A phenylalanine on a surface loop marks this site on the DUF7508 domain-containing protein from a Chloroflexota bacterium. Around it lie a proline, several arginines and a partly nonpolar helix. The binder is an antibody Fv, numbered sequentially along each chain. Its residues are labelled heavy or light, and unlabelled residues belong to the target.

Target: MPIRKPWIQPSEDSIRAIPAVVGVYEIADAEGNLLYIGQAGGREPFGLRTRIALHFGGADPNSVLRERAAQFRWEANQQYTTKRLEMLMQFQRDEGLEWPPAHTAGDWRDTPQLGRLRRSESTRRSSG

Starting binder: VH: EVQLVQSGAEVKKPGESLKISCKGSGYSDYLNLAGWVRQMPGKGLEWMGLIELDDSLTEYSPSFQGQVTISADKSITTAYLQWSSLKASDTAMYYCARPMFGGLEDSGSWGQGTLVTVSS VL: DIVMTQTPLSSPVTLGQPASISCRSSQSLLADEGFTLLSWLQQRPGQPPRLLIYEASNRKSGVPDRFSGSGAGTDFTLKISRVEAEDVGVYYCMQNYDSNYTFGGGTKVEIK

Predicted complex (target, then binder):
């Protein structure tokens, strides 16, 4: 399920308003096209705030996020790993088993196993 | 790049209090974090903990929880490390450092160090 | 805590010869975003540490290309292709996989 909240523009104030808790987040371009579905757990200090701020600090190694990230939204959630997988599964159902673009940017890959989802048999790149 | 400038060397006696400082510049508006590292004489590096300067949230290494106080004054972009009662075993070099995160090359700057000597 | 084990403890080397330093972590340092969260630091005598390599293999700006990092999962290596006098010091691996950072015990590189 996507996060059912308005997109937020990154700023000093909006980043400070992110709570220091675990949860999930989405990054979109300026037009609202989803780029990345992420999570913040116990790995980073200060949870969602730190993780989201890193994407907008100007040095994100993910080229899609560095070039296109413009908006974010988040949901506090103690079951963040499960929730993130559900969000990715929903994206793949809606988008023909595709990943959000930043999950497969170049050699950088964040493509967790999503259970029994199947690849679409539509092969626009390989149609002859 | 973030620059970190620490307060000068300290010579103290056991039981005295001490507060040392780390003044940063070049922080981004989004990532105002400072960490502290201990290096005992002739030994390696030990992470002590970190602070977010804007709201003074701290996370301590388990080994240092309750042993020191990390604090900040965001108005002058400064982090502090404090002892209420120094011990001879606190004799060490103390560094501040910008915490390192994936994807941030400019993280990982280190201050010049503050030597703390505690002897009777 | 994630335990970081470095070998060797000391690496005396002839000028111009290579040096190789190993680091092993007690768990994988691969983050779900695809980063390998292993760094290498250099501490020259009397100086603070400085970052050499981040994310296992990326040289920090200004670090000479004779330094290279490699490895994945739990086994990592720092190589100096031709050791120079200025490379004398102690080298540390460090995990930034979680917020409780831990360091290897250090490897002293010295000219013999």
């Amino acid at each position: 399920m996507p996060i059912r909240k308005p997109w937020i523009q990154p700023s000093e104030d909006s980043i400070r308003a992110i709570p220091a808790v675990v949860g999930v987040y989405e990054i979109a371009d300026a037009e609202g096209n989803l780029l990345y579905i992420g999570q913040a757990g116990g790995r980073e200090p200060f949870g969602l705030r730190t993780r989201i701020a890193l994407h907008f600090g100007g040095a994100d190694p993910n080229s899609v996020l560095r070039e296109r990230a413009a908006q974010f939204r988040w949901e506090a959630n103690q079951q963040y790993t499960t929730k993130r997988l559900e969000m990715l599964m929903q994206f793949q159902r809606d988008e023909g088993l595709e990943w959000p673009p930043a999950h497969t940017a170049g050699d950088w890959r964040d493509t967790p196993q999503l259970g029994r989802l199947r690849r679409s048999e539509s092969t626009r790149r390989s149609s002859g | 790049e973030v620059q970190l400038v620490q307060s000068g060397a300290e010579v103290k006696k056991p039981g005295e209090s001490l507060k040392i400082s780390c003044k940063g510049s070049g922080y981004s508006d989004y990532l105002n974090l400072a960490g502290w590292v201990r290096q005992m004489p002739g030994k390696g590096l030990e992470w002590m903990g970190l602070i977010e300067l804007d709201d003074s949230l701290t996370e301590y290494s388990p080994s240092f929880q309750g042993q020191v106080t990390i604090s900040a004054d965001k108005s002058i972009t400064t982090a502090y490390l404090q002892w209420s009662s120094l011990k001879a075993s606190d004799t060490a070099m103390y560094y501040c450092a910008r915490p390192m995160f994936g994807g941030l090359e400019d993280s990982g700057s280190w201050g010049q160090g503050t030597l703390v000597t505690v002897s009777s | 805590d994630i335990v970081m084990t470095q070998t060797p403890l000391s690496s005396p080397v002839t000028l111009g010869q290579p040096a190789s330093i190993s680091c092993r972590s007690s768990q994988s340092l691969l983050a779900d975003e695809g980063f390998t969260l292993l760094s290498w630091l250099q501490q020259r005598p009397g100086q603070p540490p400085r970052l050499l390599i981040y994310e296992a293999s990326n040289r920090k700006s200004g670090v000479p290309d004779r330094f290279s990092g490699s490895g994945a999962g739990t086994d990592f290596t720092l190589k100096i292709s031709r050791v120079e006098a200025e490379d004398v010091g102690v080298y540390y691996c460090m995990q930034n996989y979680d917020s409780n950072y831990t360091f290897g015990g250090g490897t002293k590189v010295e000219i013999k």

All structures and shifts in binding described here are computed, and none has been checked by experiment. Each step alters the parent sequence, meaning the best design so far.

## Step 1: Heavy 29 and 52

Heavy Asp29, which grazes Glu12, changes to His, and heavy Glu52, which rests against Phe46, to Phe. Owing to these changes, the modelled complex strengthens greatly, and both are kept.

Heavy His29 meets Gly57, and heavy Phe52 lies against Phe46 and Arg49. The pose shifts, giving heavy Tyr30 a hydrogen bond to the Pro10 backbone. An aromatic ring plausibly suits Phe46 better than a carboxylate does, though either change could be responsible.

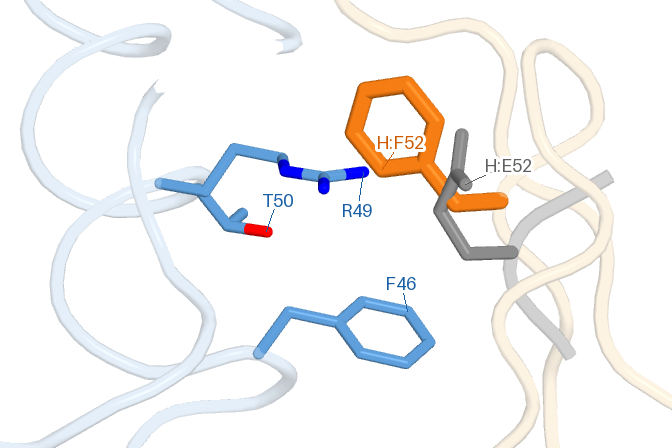
Heavy Glu52 to Phe, with the old side chain gray, the new one orange, and target Phe46, Arg49 and Thr50 blue. These views use one predicted model apiece and draw its polar contacts as dashes; the text goes by what most predictions agree on, which may be fewer bonds.

## Step 2: Heavy 59 and light 97

Heavy Glu59, which touches Pro45 and hydrogen-bonds to the Phe46 backbone, changes to Phe. Light Tyr97, against Arg43, becomes Trp. Following these changes, predicted binding is sharply reduced, and the parent sequence stands.

No reliable pose emerges. Phenylalanine cannot make the backbone hydrogen bond, which may contribute.

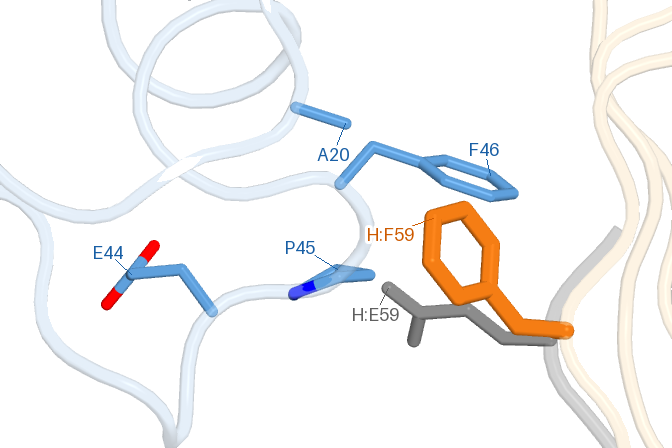
Heavy Glu59 to Phe, laid onto the earlier pose beside Pro45 and Phe46.

## Step 3: Heavy 29 and 57

Heavy His29, against Gly57, changes to Gly, and heavy Leu57, against Phe46, to Phe. Swapped into the parent sequence, the pair severely impairs computed binding and is dropped.

Heavy Phe57 still reaches Phe46, but the pose shifts, and the Gly57 contact and heavy Tyr30's hydrogen bond disappear. A looser loop or the added bulk could be at fault.

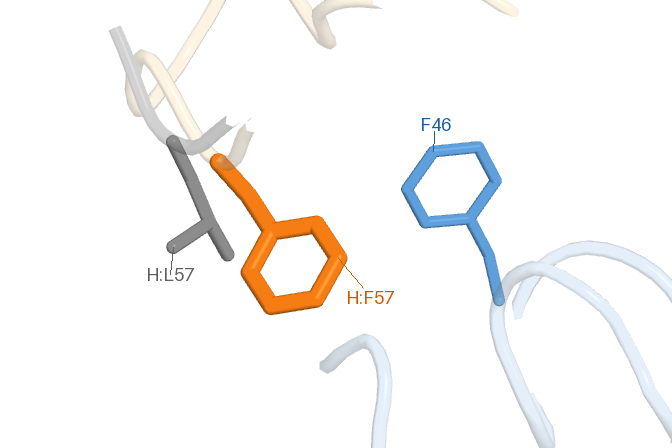
Heavy Leu57 to Phe beside Phe46, with the old binder laid onto the new pose.

## Step 4: Heavy 59 and 103

Heavy Glu59, the partner of the Phe46 backbone, changes to Ala, and heavy Gly103, which brushes Pro61, to Lys. Following these changes, the binder is expected to bind more weakly, and neither is retained.

Alanine touches Phe46 without the hydrogen bond, while lysine meets Pro61 but brings positive charge near Arg51. Both effects may carry a cost.

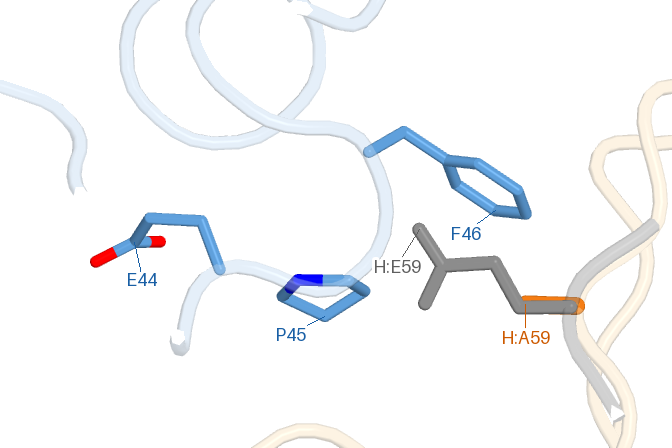
Heavy Glu59 to Ala beside Glu44, Pro45 and Phe46.

## Step 5: Heavy 102 and light 31

Heavy Gly102 changes to Arg and light Ala31 to Asp, replacing residues with no consistent target contact. The variant shows a predicted affinity gain and becomes the parent sequence.

Light Asp31 and its neighbor light Asp32 form salt bridges with Arg43. Heavy Arg102 leans on Leu54, although near the like-charged Arg51. The new attractions presumably outweigh that repulsion.

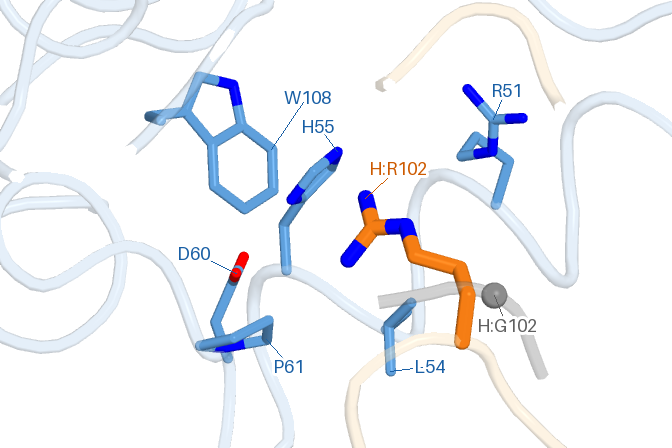
Heavy Gly102 to Arg among Arg51, Leu54, Pro61 and Trp108.

## Step 6: Heavy 57 and light 99

Heavy Leu57, beside Phe46, changes to Trp. Light Ser99, which touches Pro45 and shares a backbone hydrogen bond with Arg43, becomes His. Owing to this pair, the modelled complex weakens greatly, and both are discarded.

With no dependable pose to inspect, crowding of the target loop by the larger rings is only a conjecture.

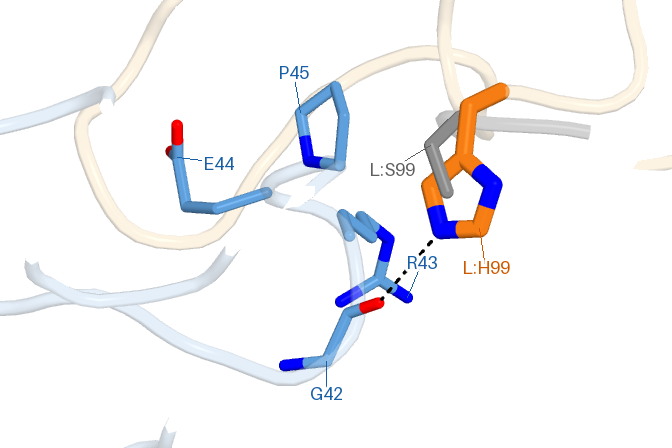
Light Ser99 to His beside Gly42, Arg43 and Pro45.

## Step 7: Light 33 and 37

Light Glu33, which pairs with Arg51 and hydrogen-bonds to Tyr36 near Asp110, changes to Val. Light Leu37, grazing Arg43, becomes Tyr. Following these changes, predicted binding is essentially unaltered, and the parent sequence stays.

Valine contacts Trp108 and Asp110, while tyrosine only skims Arg43. Nonpolar contact and relief from Asp110's negative charge may offset the lost polar bonds.

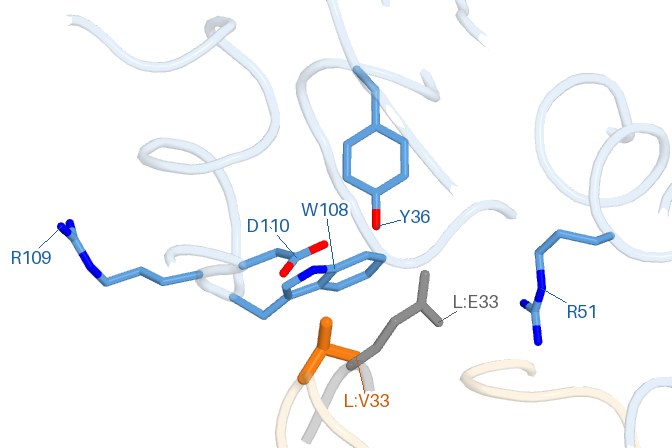
Light Glu33 to Val among Tyr36, Arg51, Trp108 and Asp110.

## Step 8: Heavy 31 and 58

Heavy Leu31, lying on Ala53 and Leu54, changes to Phe, and heavy Thr58, at the fringe of Phe46, to Ala. Placed in the parent sequence, the pair greatly impairs computed binding and is set aside.

Both positions keep their partners, but heavy His29 loses Gly57 and heavy Tyr30 its hydrogen bond. The larger ring may displace its own loop.

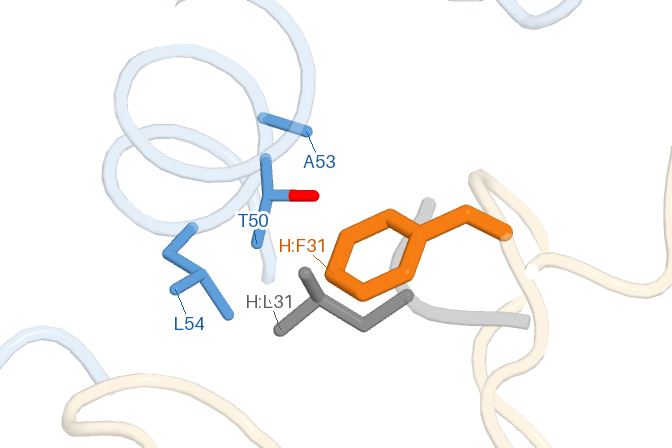
Heavy Leu31 to Phe beside Thr50, Ala53 and Leu54.

## Step 9: Heavy 33 and light 37

Heavy Leu33, against Phe46, changes to Pro, and light Leu37, just reaching Arg43, to Phe. Following these changes, the binder is expected to bind far more weakly, and neither is kept.

It adopts a different pose, with the proline at Leu85 and the phenylalanine at Gln79 and Thr82. Proline may distort the backbone that helps enclose Phe46.

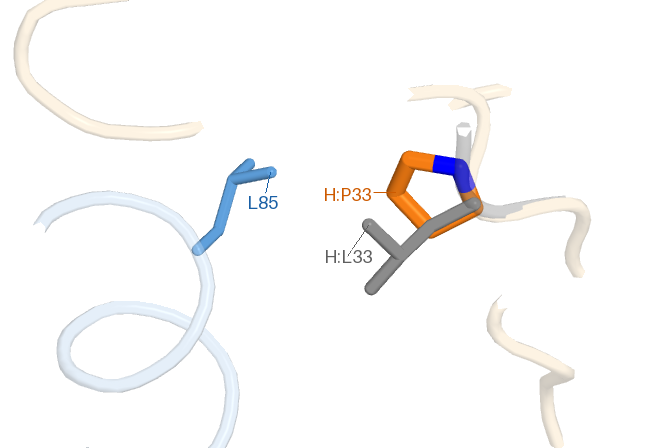
Heavy Leu33 to Pro beside Leu85, with the old binder laid onto the new pose.

## Step 10: Heavy 54 and light 35

Heavy Asp54, in marginal contact with Arg16, changes to Ser, and light Phe35, against Trp108, to Tyr. The variant shows roughly equal predicted affinity and is not adopted.

Serine remains peripheral, and tyrosine keeps Trp108 while adding Pro61. Both positions seem to tolerate modest changes.

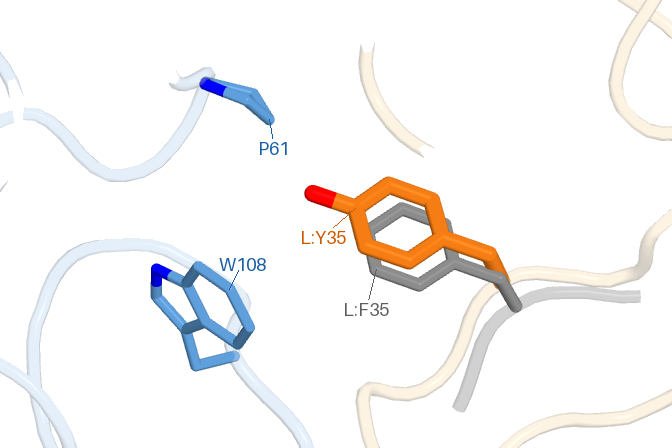
Light Phe35 to Tyr beside Pro61 and Trp108.

## Step 11: Heavy 50 and 101

Heavy Leu50, against Pro45 and Phe46, changes to Val, and heavy Phe101, against Thr50, to Leu. Owing to these changes, the modelled complex strengthens, and both enter the parent sequence.

Valine keeps the same partners, while leucine meets Glu44 and Leu54. Light Ser99 gains a backbone hydrogen bond with Gly42, though some Arg43 contacts lapse. Smaller nonpolar side chains may let the target loop settle more comfortably.

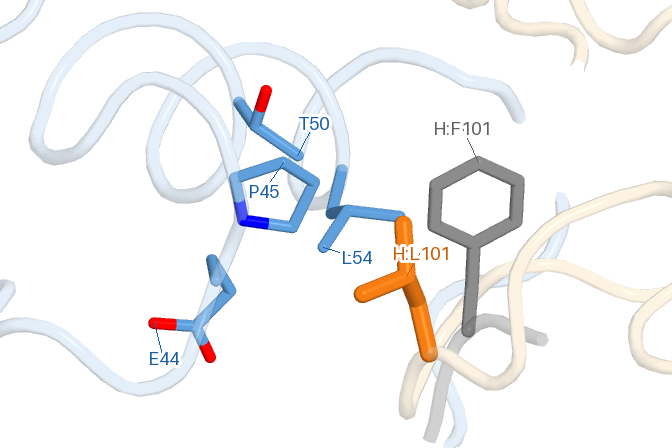
Heavy Phe101 to Leu among Glu44, Pro45, Thr50 and Leu54.

## Step 12: Heavy 31 and 101

Heavy Leu31, on Ala53 and Leu54, changes to Trp, and heavy Leu101, on Glu44 and Leu54, to Glu. Following these changes, predicted binding is greatly reduced, and both are dropped.

Tryptophan contacts Thr50 and Leu54, while glutamate sits close to Glu44. Charge repulsion and excess bulk are both plausible causes.

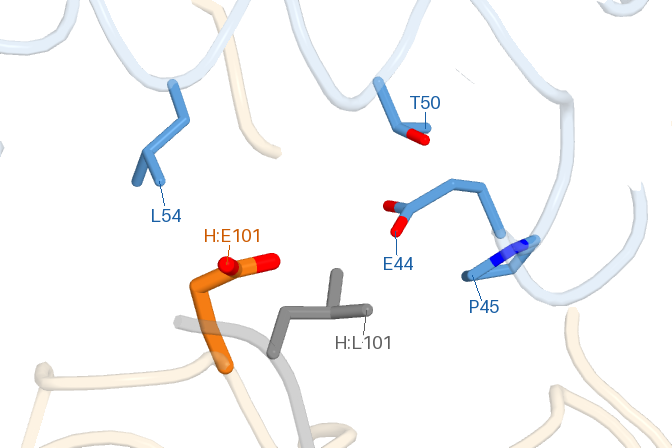
Heavy Leu101 to Glu among Glu44, Pro45, Thr50 and Leu54.

## Step 13: Heavy 57 and 59

Heavy Leu57, against Phe46, changes to Phe, and heavy Glu59, bonded to that residue's backbone, to Tyr. Swapped into the parent sequence, the pair severely impairs computed binding and is rejected.

In a shifted pose, heavy Phe57 leaves Phe46 for Ala20, and heavy Tyr59 touches Phe46 without the hydrogen bond. The added rings probably fit poorly around this loop.

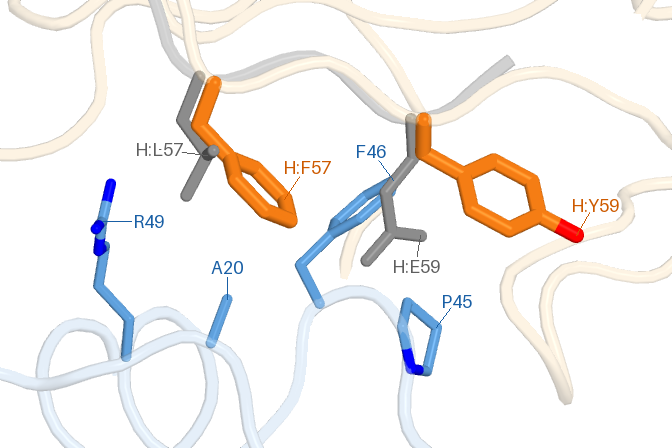
Heavy Leu57 to Phe and heavy Glu59 to Tyr near Ala20, Pro45 and Phe46.

## Step 14: Heavy 57 and light 31

Heavy Leu57, against Phe46, and light Asp31, against Arg43, both change to Tyr. Following these changes, the binder is expected to bind far more weakly, and the parent sequence stands.

Heavy Tyr57 spans Ala20 and Phe46, light Tyr31 only brushes the Arg43 loop, and light Glu33 loses its salt bridge with Arg51. Added bulk and the removal of an acid near Arg43 may both matter.

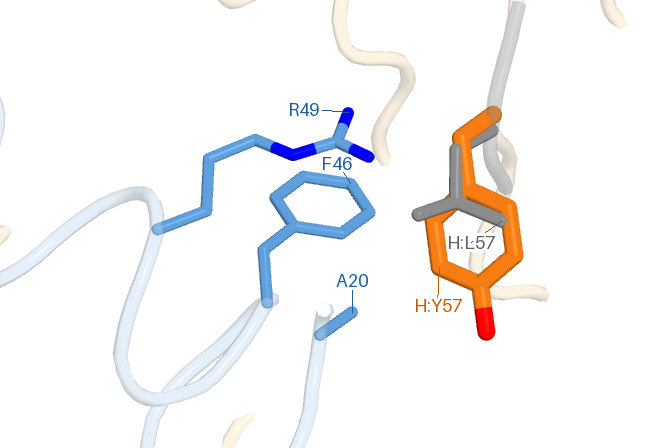
Heavy Leu57 to Tyr beside Ala20, Phe46 and Arg49.

## What the site favors

The best design comes from step 11 and is predicted to bind far better than the start. It carries heavy His29, Val50, Phe52, Leu101 and Arg102, together with light Asp31.

Final binder: VH: EVQLVQSGAEVKKPGESLKISCKGSGYSHYLNLAGWVRQMPGKGLEWMGVIFLDDSLTEYSPSFQGQVTISADKSITTAYLQWSSLKASDTAMYYCARPMLRGLEDSGSWGQGTLVTVSS VL: DIVMTQTPLSSPVTLGQPASISCRSSQSLLDDEGFTLLSWLQQRPGQPPRLLIYEASNRKSGVPDRFSGSGAGTDFTLKISRVEAEDVGVYYCMQNYDSNYTFGGGTKVEIK

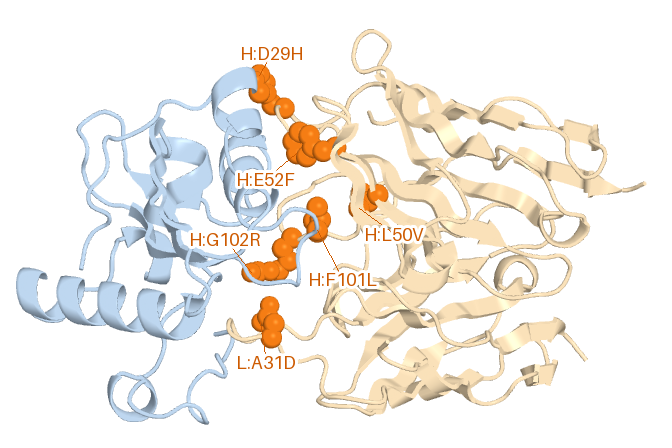
The final complex, with the target pale blue, the binder pale orange and side chains that differ from the start as orange spheres.

Because the changes come in pairs, preferences at single positions remain inferences. The predictions favor a nonpolar enclosure for Phe46, built from heavy Leu33, Val50, Phe52 and Leu57, with heavy Glu59 holding the target backbone. They also favor leucines at heavy 31 and 101 against Leu54, and poses that keep heavy Tyr30 bonded to Pro10. Acidic residues suit the surrounding arginines, with light Asp31 and Asp32 at Arg43 and heavy Asp55 at Arg49. Light 33 and 35 and heavy 54 appear more permissive.

The predictions disfavor designs with aromatic rings at heavy 31, 57 or 59, proline at heavy 33, or an acid at heavy 101 facing Glu44.